Interviewer: What is the target, and where does the binder sit?

Designer: It is the protein component of ribonuclease P from Eubacteriales. The binder, an antibody Fv, lies across its beta strands and an adjoining helix, a partly hydrophobic surface bordered by basic residues. Every structure and binding verdict here comes from computation, not experiment.

Interviewer: The target sequence is: MQKKYLIKKNSDYRKVYNKGISLSNRYTVIFVYKNNLNLKRLGFSVSKKIGKAVRRNFVRRRMKEICRLNKDWFLNGYDYIFIARKGIDEISYKALKNGMEKLAYRISKHITRET

The starting antibody is: VH: QVQLVQSGAEVKKPGSSVKVSCKASGGTFSNFAVGWVRQAPGQGLEWVGSVDPMLDFTNYARKFQGRVTITADKSSNIAYMELTSLRFEDTAVYYCAREPRFFSNPIEPRNRWVLDVWGQGTTVTVSS VL: QSALTQPPSASGSPGQSVTISCTGTYNDIGFFDNVSWYQQHAGKVPKLMIFEVSKRPSGVPDRFSGSKSGNTASLTVSGLQAEDEADYYCSSFDVVDFTWVFGGGTKLTVL

Backbone model:
Amino acid sequence: MQKKYLIKKNSDYRKVYNKGISLSNRYTVIFVYKNNLNLKRLGFSVSKKIGKAVRRNFVRRRMKEICRLNKDWFLNGYDYIFIARKGIDEISYKALKNGMEKLAYRISKHITRET
Amino acid sequence: QVQLVQSGAEVKKPGSSVKVSCKASGGTFSNFAVGWVRQAPGQGLEWVGSVDPMLDFTNYARKFQGRVTITADKSSNIAYMELTSLRFEDTAVYYCAREPRFFSNPIEPRNRWVLDVWGQGTTVTVSS
Amino acid sequence: QSALTQPPSASGSPGQSVTISCTGTYNDIGFFDNVSWYQQHAGKVPKLMIFEVSKRPSGVPDRFSGSKSGNTASLTVSGLQAEDEADYYCSSFDVVDFTWVFGGGTKLTVL
């Protein structure tokens, strides 16, 4: 995924977590907050509680790849953060992708209604 | 409007198990998760774990991992906390509390990260 | 695993203001705005007084206020009244780990 589509600054993560709206499923949480840019940006949080570094890197790479292949799920002008929940390393790629798609659709629908 | 009513006091021997119930009224589990917090005599509040019945998701404090099981029955609006291999230091009042989830405002769909409604507490005494 | 640090006690006279501190780490208090305060009278259940650092639930008097600076959150009780004598607990929620942590509690005495 190109670096311009990634949230880099810790302060930008903090802004999304504290000011954004969120939705959850069993394996992930999505947060969204407006940015002042003409692009979409993505962030990924995988806590040490998920597992050892190899497992966390596996989960992070999988979520990044799903989003890289499906950028049309996300609206320009918004920062999105996916948070991994316990058990996410035990589900299939397809199950994770389907869950993330549903959350992205639902949260973007709320944003669109407010505009 | 939501009220949490807990099961009665329990006296247990070391090595046994206890199962505390928490019934919600005035609302359904579709709108909140249930957190469990204990307080030993003269001590502070300590989080034990939480269950989100809609997501079928549980999380436990590290201290209790392997000894605690937290469940919920959506049809009856009852959550349960079971603690096994009881020790004398498990003597405490065990509270359930509401963790609000989903839309409290139809226009602003966000979770609130608070424990806003508390049950009356269940005293568990571990003695020989 | 980590606890929030509170002074074990605080005191004030009726009508005065008292501030109770709650110190954590950057990841506990500084980064997330998920700080709450609970009041517990002796023999009673805890009651939510402040959430999201500074917000009051309906029915909580405005003499209870919350703030934070850096890794320290504060509860201020102004216009102190006899019924404010209680234990006060801060808490934080880590939205990444989905874990709660509490402070050790502060016993507030009204002199």

How do they meet?

Designer: H: and L: mark the heavy and light chains, unprefixed residues belong to the target, and numbering is sequential along each chain. In CDR-L1, L:Phe31 rests against helix residues Asn10, Tyr13, Arg14 and Tyr17. CDR-L3 covers target Val29, Phe31 and Ile83, CDR-H2 reaches Ser24, Asn25 and Arg85, and CDR-H3 touches Leu23 and His110. Each variant is made from, and compared with, the best design so far, called the template.

Interviewer: Do L:F31Y, L:F32T and L:V95D hurt binding?

Designer: Yes, predicted binding is weaker. All three original side chains touch Tyr17, and the variant has no reliable pose. Making that cluster more polar may spoil its packing.

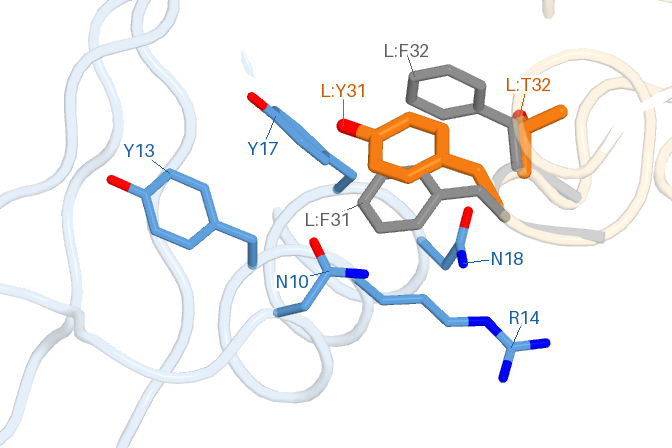
L:F31Y and L:F32T are overlaid on the template's pose, with old side chains gray, new ones orange, and target Asn10, Tyr13, Arg14, Tyr17 and Asn18 blue. Throughout, dashed lines are the polar contacts of just the one model drawn; the text follows the consensus of the predictions, so the two can differ.

Interviewer: True or false: L:F32W with L:V96Q strengthens binding.

Designer: False; modelled binding gets far weaker. L:Phe32 lies against Tyr17 and L:Val96 against Ile83. A bulkier ring and a polar amide may fit those surfaces poorly, but the new contacts are uncertain.

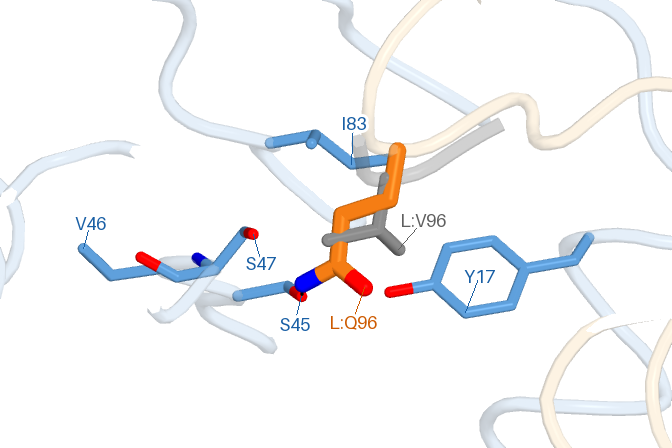
L:V96Q is shown with target Tyr17, Ser45, Val46, Ser47 and Ile83.

Interviewer: Do H:L55F, H:F57I and H:N111Y favour binding or disfavour it?

Designer: They favour it in the prediction, and this becomes the template. In CDR-H2, H:Leu55 touches Ser24 and Asn25, whereas phenylalanine lies against Asn25 and Arg26, its backbone hydrogen-bonding to Arg26. H:Ile57 retains the Arg85 contact and adds Arg26. In CDR-H3, H:Tyr111 gives up a faint touch on Ser22.

Elsewhere, H:Asp52 gains a salt bridge with Arg85, the H:Thr58 backbone bonds to Lys86, and H:Arg112 bonds to the Asn18 backbone. CDR-H2 seems to fit the basic loops better, though no mutation can be credited alone.

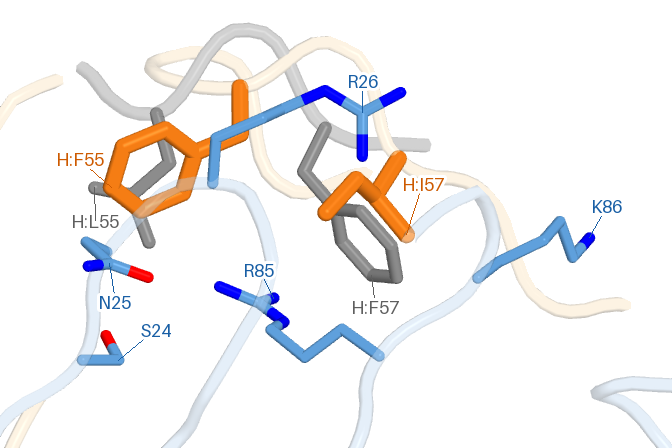
H:L55F and H:F57I are shown with target Ser24, Asn25, Arg26, Arg85 and Lys86.

Interviewer: H:F102L with H:W113Y: keep or toss, binding-wise?

Designer: Toss; computed binding worsens greatly. In the template's CDR-H3, H:Phe102 rests on Ser22, while H:Trp113 grazes target Ser22 and Phe31. Both side chains shrink, but without a dependable pose I cannot say which matters.

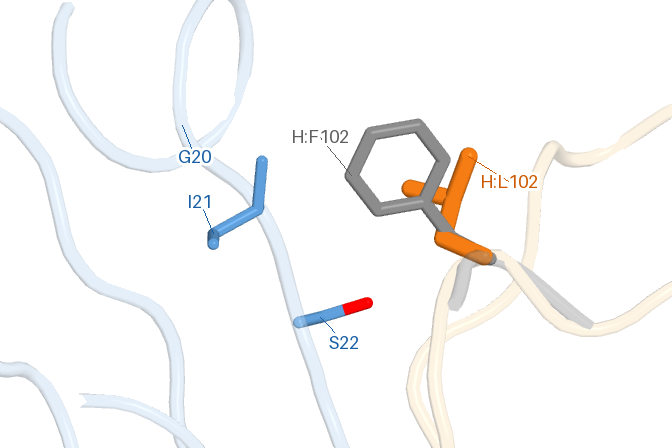
H:F102L is overlaid on the template's pose beside target Gly20, Ile21 and Ser22.

Interviewer: Tell me if H:M54L with H:W113Y compromises binding.

Designer: It doesn't; predicted binding strengthens, and both mutations join the template. Neither methionine nor leucine at H:54, in CDR-H2, holds a target contact, and H:Tyr113 only brushes target Tyr17 and Phe31. The H:Arg112 bond to Asn18 and the L:Phe32 contact with Tyr17 disappear, so the contacts don't explain the gain.

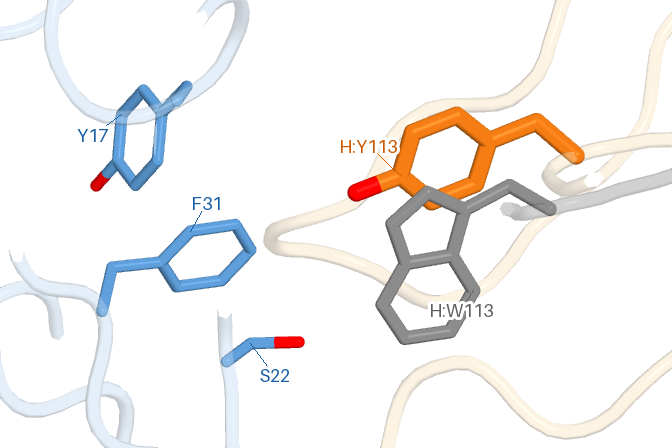
H:W113Y is shown with target Tyr17, Ser22 and Phe31.

Interviewer: Does H:F102L with H:L115M sacrifice binding strength?

Designer: Yes, much of the predicted strength is sacrificed. H:Phe102 bonds to Ser22 through its backbone in this template, while leucine makes no lasting contact. Neither residue at H:115 engages the target. The pose shifts, restoring L:Phe32 against Tyr17 but breaking the L:Tyr26 hydrogen bond to Asn10. Two large losses share H:F102L, suggesting that the ring helps position CDR-H3.

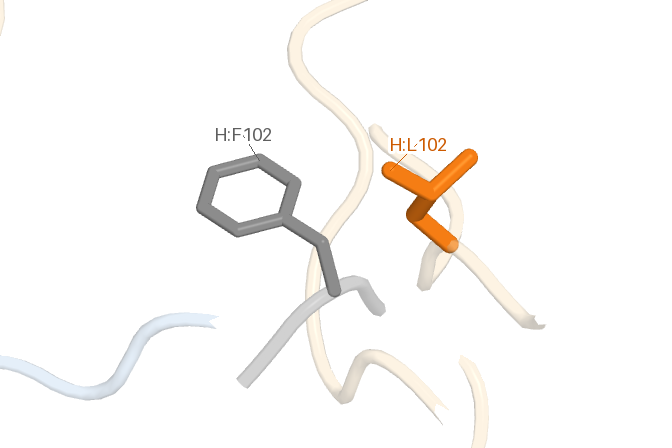
H:F102L is shown with the template overlaid on the new pose and no target residue close enough to draw.

Interviewer: Do H:F103M and L:F31L hurt binding?

Designer: Yes, severely, in the model. H:Phe103 hydrogen-bonds to Ser24 through its backbone and covers target Val29 and Phe31; methionine holds none of this. L:Leu31 keeps only packing against Arg14, losing the other helix contacts and the backbone bonds to Arg14 and Asn18. The pose shifts here too. Flat rings may seat these loops better than flexible or smaller side chains.

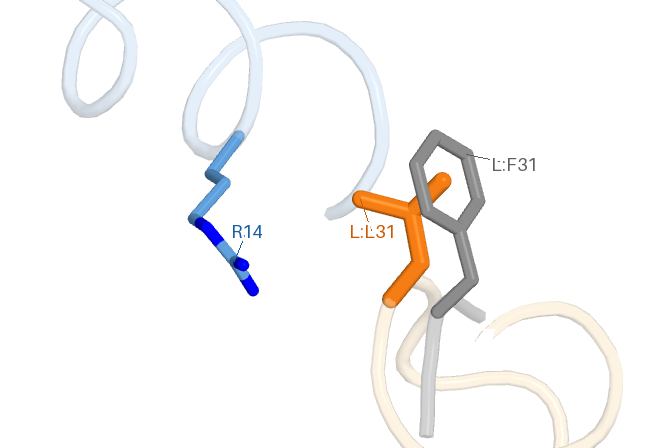
L:F31L is shown beside target Arg14, with the template overlaid on the new pose.

Interviewer: True or false: H:F103Y, L:F31I and L:T99I strengthen binding.

Designer: False; expected binding is far weaker, and no trustworthy pose emerges. L:Thr99, in CDR-L3, only skims Lys49, so I suspect the other two changes: one adds a hydroxyl at a hydrophobic patch, and the other takes the ring off the helix.

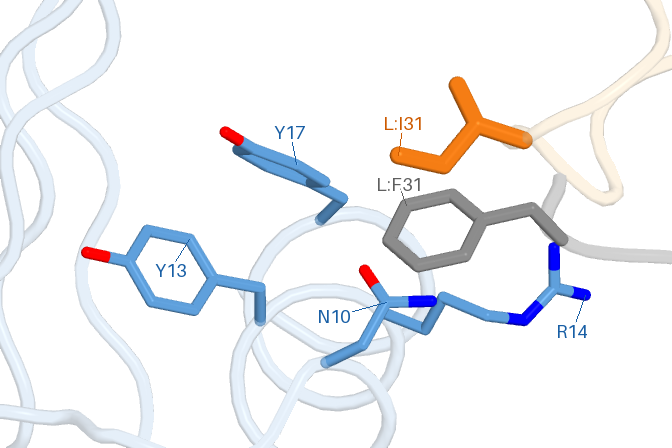
L:F31I is shown with target Asn10, Tyr13, Arg14 and Tyr17.

Interviewer: Do H:F103W, H:Y113L and L:F31W favour binding or disfavour it?

Designer: They strongly disfavour predicted binding, and the antibody's placement is unresolved. Tryptophan may be too large for either phenylalanine site, although losing the lightly touching H:Tyr113 could contribute.

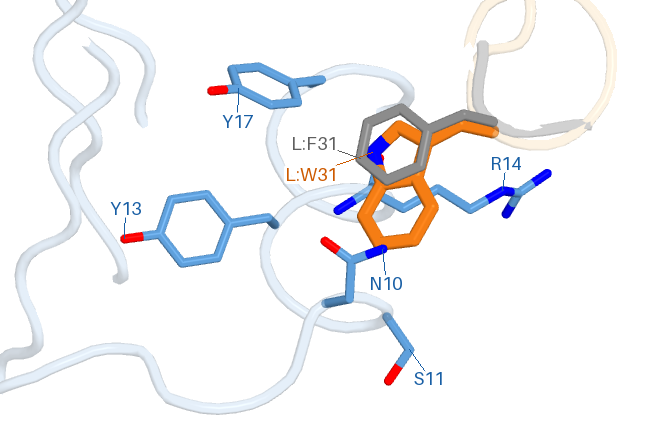
L:F31W is overlaid on the template's pose near target Asn10, Tyr13, Arg14 and Tyr17.

Interviewer: H:F55L with H:P106S: keep or toss?

Designer: Toss; modelled binding worsens sharply. Returning to leucine at H:55 keeps Asn25 but loses Arg26, and serine loses the contact that H:Pro106, in CDR-H3, makes with His110. The H:Asp52 salt bridge to Arg85 also goes, although L:Phe32 regains Tyr17. The ring may support the CDR-H2 network, while proline may stiffen its own loop.

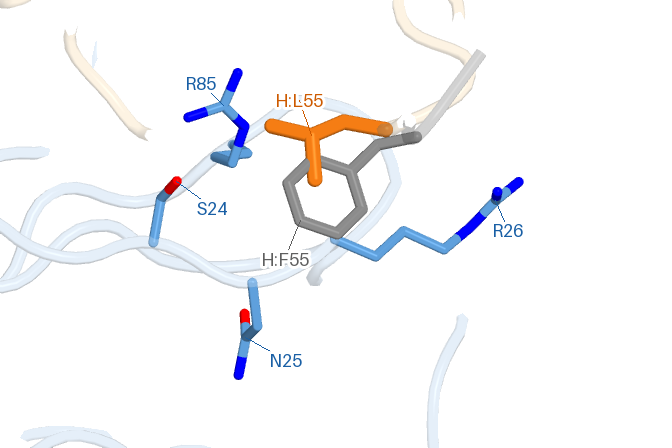
H:F55L is shown with target Ser24, Asn25, Arg26 and Arg85.

Interviewer: Tell me if H:F55Y, H:P106S and L:G30R compromise binding.

Designer: Yes, computed binding is badly compromised, with no convincing pose. Besides altering the residues against Arg26 and His110, this replaces L:Gly30, whose backbone bonds to Arg14. An arginine there could bring both crowding and charge repulsion.

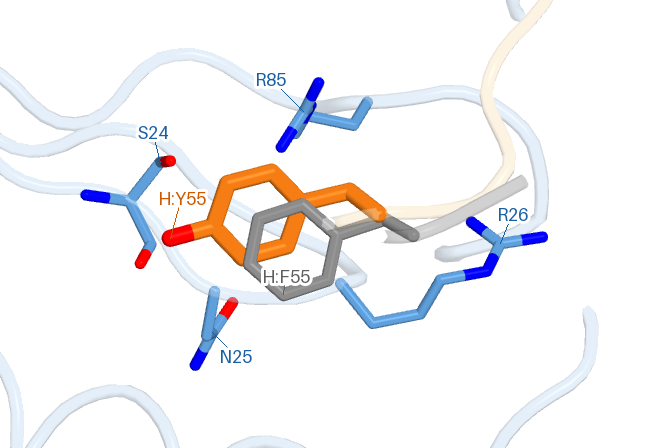
H:F55Y is overlaid on the template's pose beside target Ser24, Asn25, Arg26 and Arg85.

Interviewer: Does L:F31Y with L:F98V sacrifice binding strength?

Designer: Yes, predicted strength falls steeply. L:Phe98 spans Val29, Ile83 and Arg85, a reach valine probably lacks, and the ring against the helix acquires a hydroxyl. The pose is too uncertain to separate their effects.

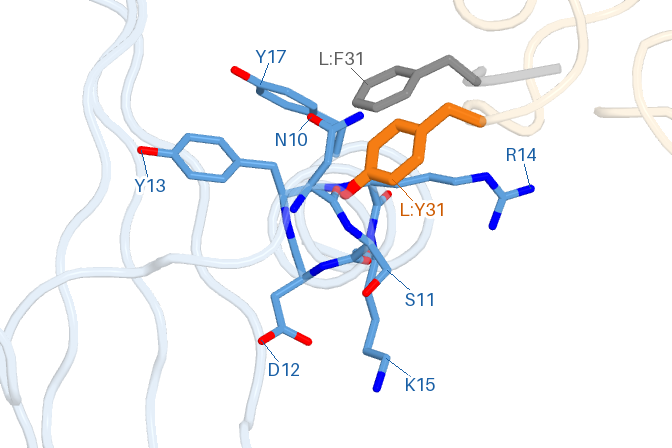
L:F31Y is overlaid on the template's pose near target Asn10, Tyr13, Arg14 and Tyr17.

Interviewer: Do H:F103L and H:Y113E hurt binding?

Designer: Yes, they hurt modelled binding. H:Leu103 merely grazes Leu23 and Ser24, without the backbone bonds or hydrophobic cover of phenylalanine. H:Glu113 loses tyrosine's faint contacts, and L:Phe98 comes off Arg85. Hydrophobicity alone seems insufficient at H:103.

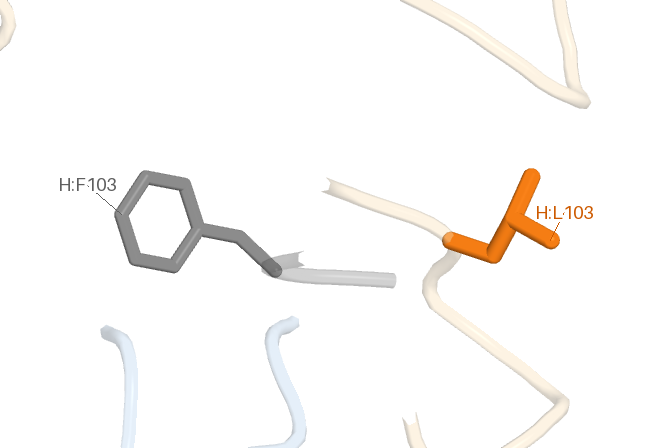
H:F103L is shown with the template overlaid on the new pose and no target residue within drawing range.

Interviewer: True or false: H:P109S with L:F93Y strengthens binding.

Designer: True, predicted binding improves, and this is the new template. These positions, in CDR-H3 and CDR-L3, make no stable target contact before or after, so direct contacts offer no explanation. An effect on loop shape is possible.

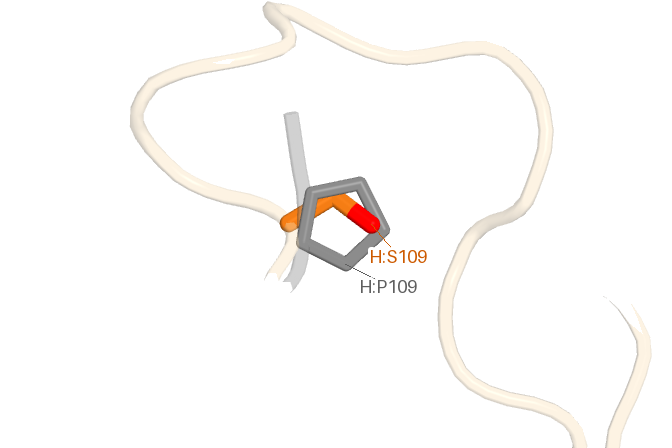
H:P109S is shown with no target residue near enough to draw.

Interviewer: Does H:T58S with L:F98Y favour binding or disfavour it?

Designer: It disfavours it, by the prediction. H:Thr58 hydrogen-bonds to Lys86, which serine does through its backbone instead. L:Tyr98 only brushes Val29, Ile83, Ala84 and Arg85, where phenylalanine sits closely. The hydroxyl may be hard to accommodate on that largely nonpolar patch.

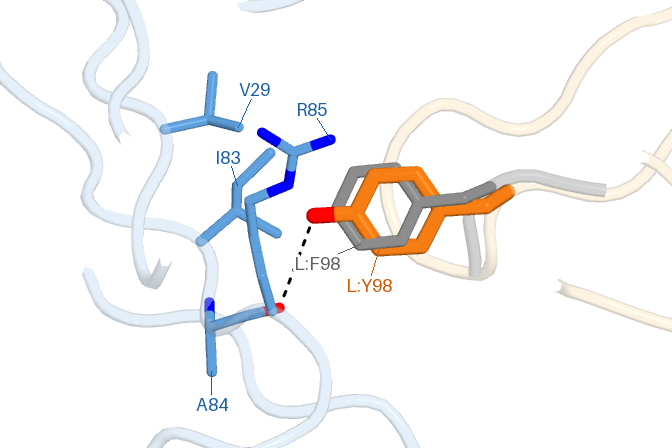
L:F98Y is shown with target Val29, Ile83, Ala84 and Arg85.

Interviewer: H:F55Y, H:Y113M and L:F31Y: keep or toss?

Designer: Toss; expected binding worsens. H:Tyr55 keeps its packing but loses the backbone bond to Arg26, while H:Met113 grazes target Phe31 as tyrosine does. L:Tyr31 adds hydrogen bonds to Asn10 and the Arg14 backbone but loses Tyr13. The new bonds may not repay the lost contacts and the cost of taking hydroxyls out of water.

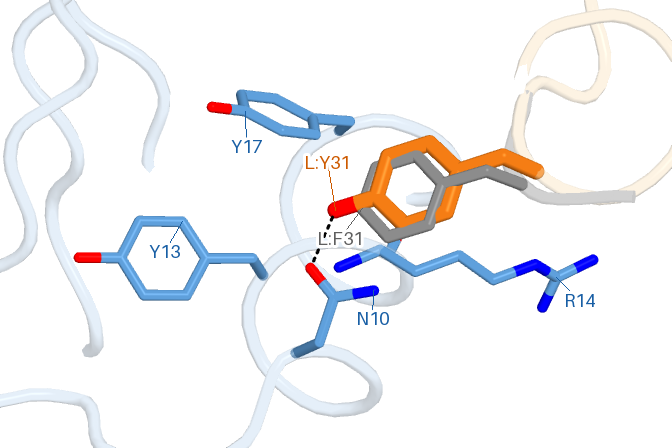
L:F31Y is shown with target Asn10, Tyr13, Arg14 and Tyr17.

Interviewer: Tell me if H:R112Y, L:F31L and L:F98R compromise binding.

Designer: Yes, predicted binding is heavily compromised, and the pose is unreliable. H:Arg112 bonds to the Gly20 backbone in the template, and it goes along with two well-packed rings. L:Arg98 would also put positive charge on hydrophobic surface beside Arg85, probably a poor match.

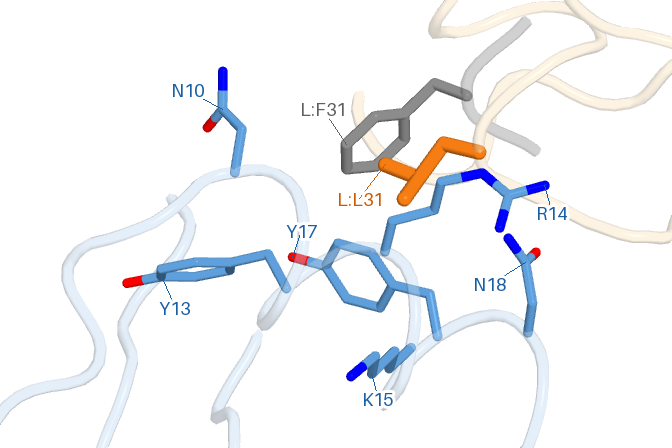
L:F31L is overlaid on the template's pose near target Asn10, Tyr13, Arg14, Tyr17 and Asn18.

Interviewer: Which design is best overall?

Designer: The template carrying H:M54L, H:L55F, H:F57I, H:P109S, H:N111Y, H:W113Y and L:F93Y. It is predicted to bind far better than the start, with a confidently modelled interface.

Its sequence is: VH: QVQLVQSGAEVKKPGSSVKVSCKASGGTFSNFAVGWVRQAPGQGLEWVGSVDPLFDITNYARKFQGRVTITADKSSNIAYMELTSLRFEDTAVYYCAREPRFFSNPIESRYRYVLDVWGQGTTVTVSS VL: QSALTQPPSASGSPGQSVTISCTGTYNDIGFFDNVSWYQQHAGKVPKLMIFEVSKRPSGVPDRFSGSKSGNTASLTVSGLQAEDEADYYCSSYDVVDFTWVFGGGTKLTVL

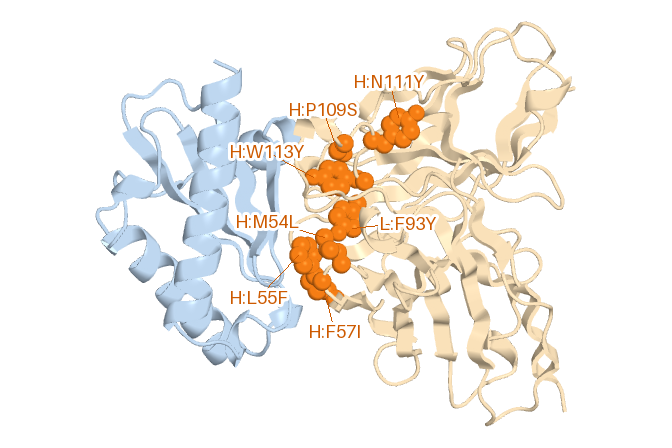
The final complex has the target in pale blue and the binder in pale orange, with side chains that differ from the start as orange spheres.

Interviewer: What does this target want from a binder?

Designer: The predictions favour phenylalanine at three anchors: L:31 against the helix from Asn10 to Tyr17, H:103 over target Val29 and Phe31 with its backbone bonded to Ser24, and L:98 across Val29, Ile83 and Arg85. Around Tyr17, they favour nonpolar L:Phe32, L:Val95 and L:Val96.

At the basic border, they favour H:Phe55 and H:Ile57 against Arg26, H:Thr58 bonded to Lys86, and acidic partners: H:Asp52 for Arg85 and L:Asp33 for Arg14. CDR-H3 fares best with H:Phe102 and H:Pro106 retained.

Because the mutations come in groups, individual preferences remain inferences. Still, the predictions argue against shrinking, enlarging or hydroxylating the anchor rings, putting polar groups on the hydrophobic patch, and adding positive charge beside Arg14 or Arg85.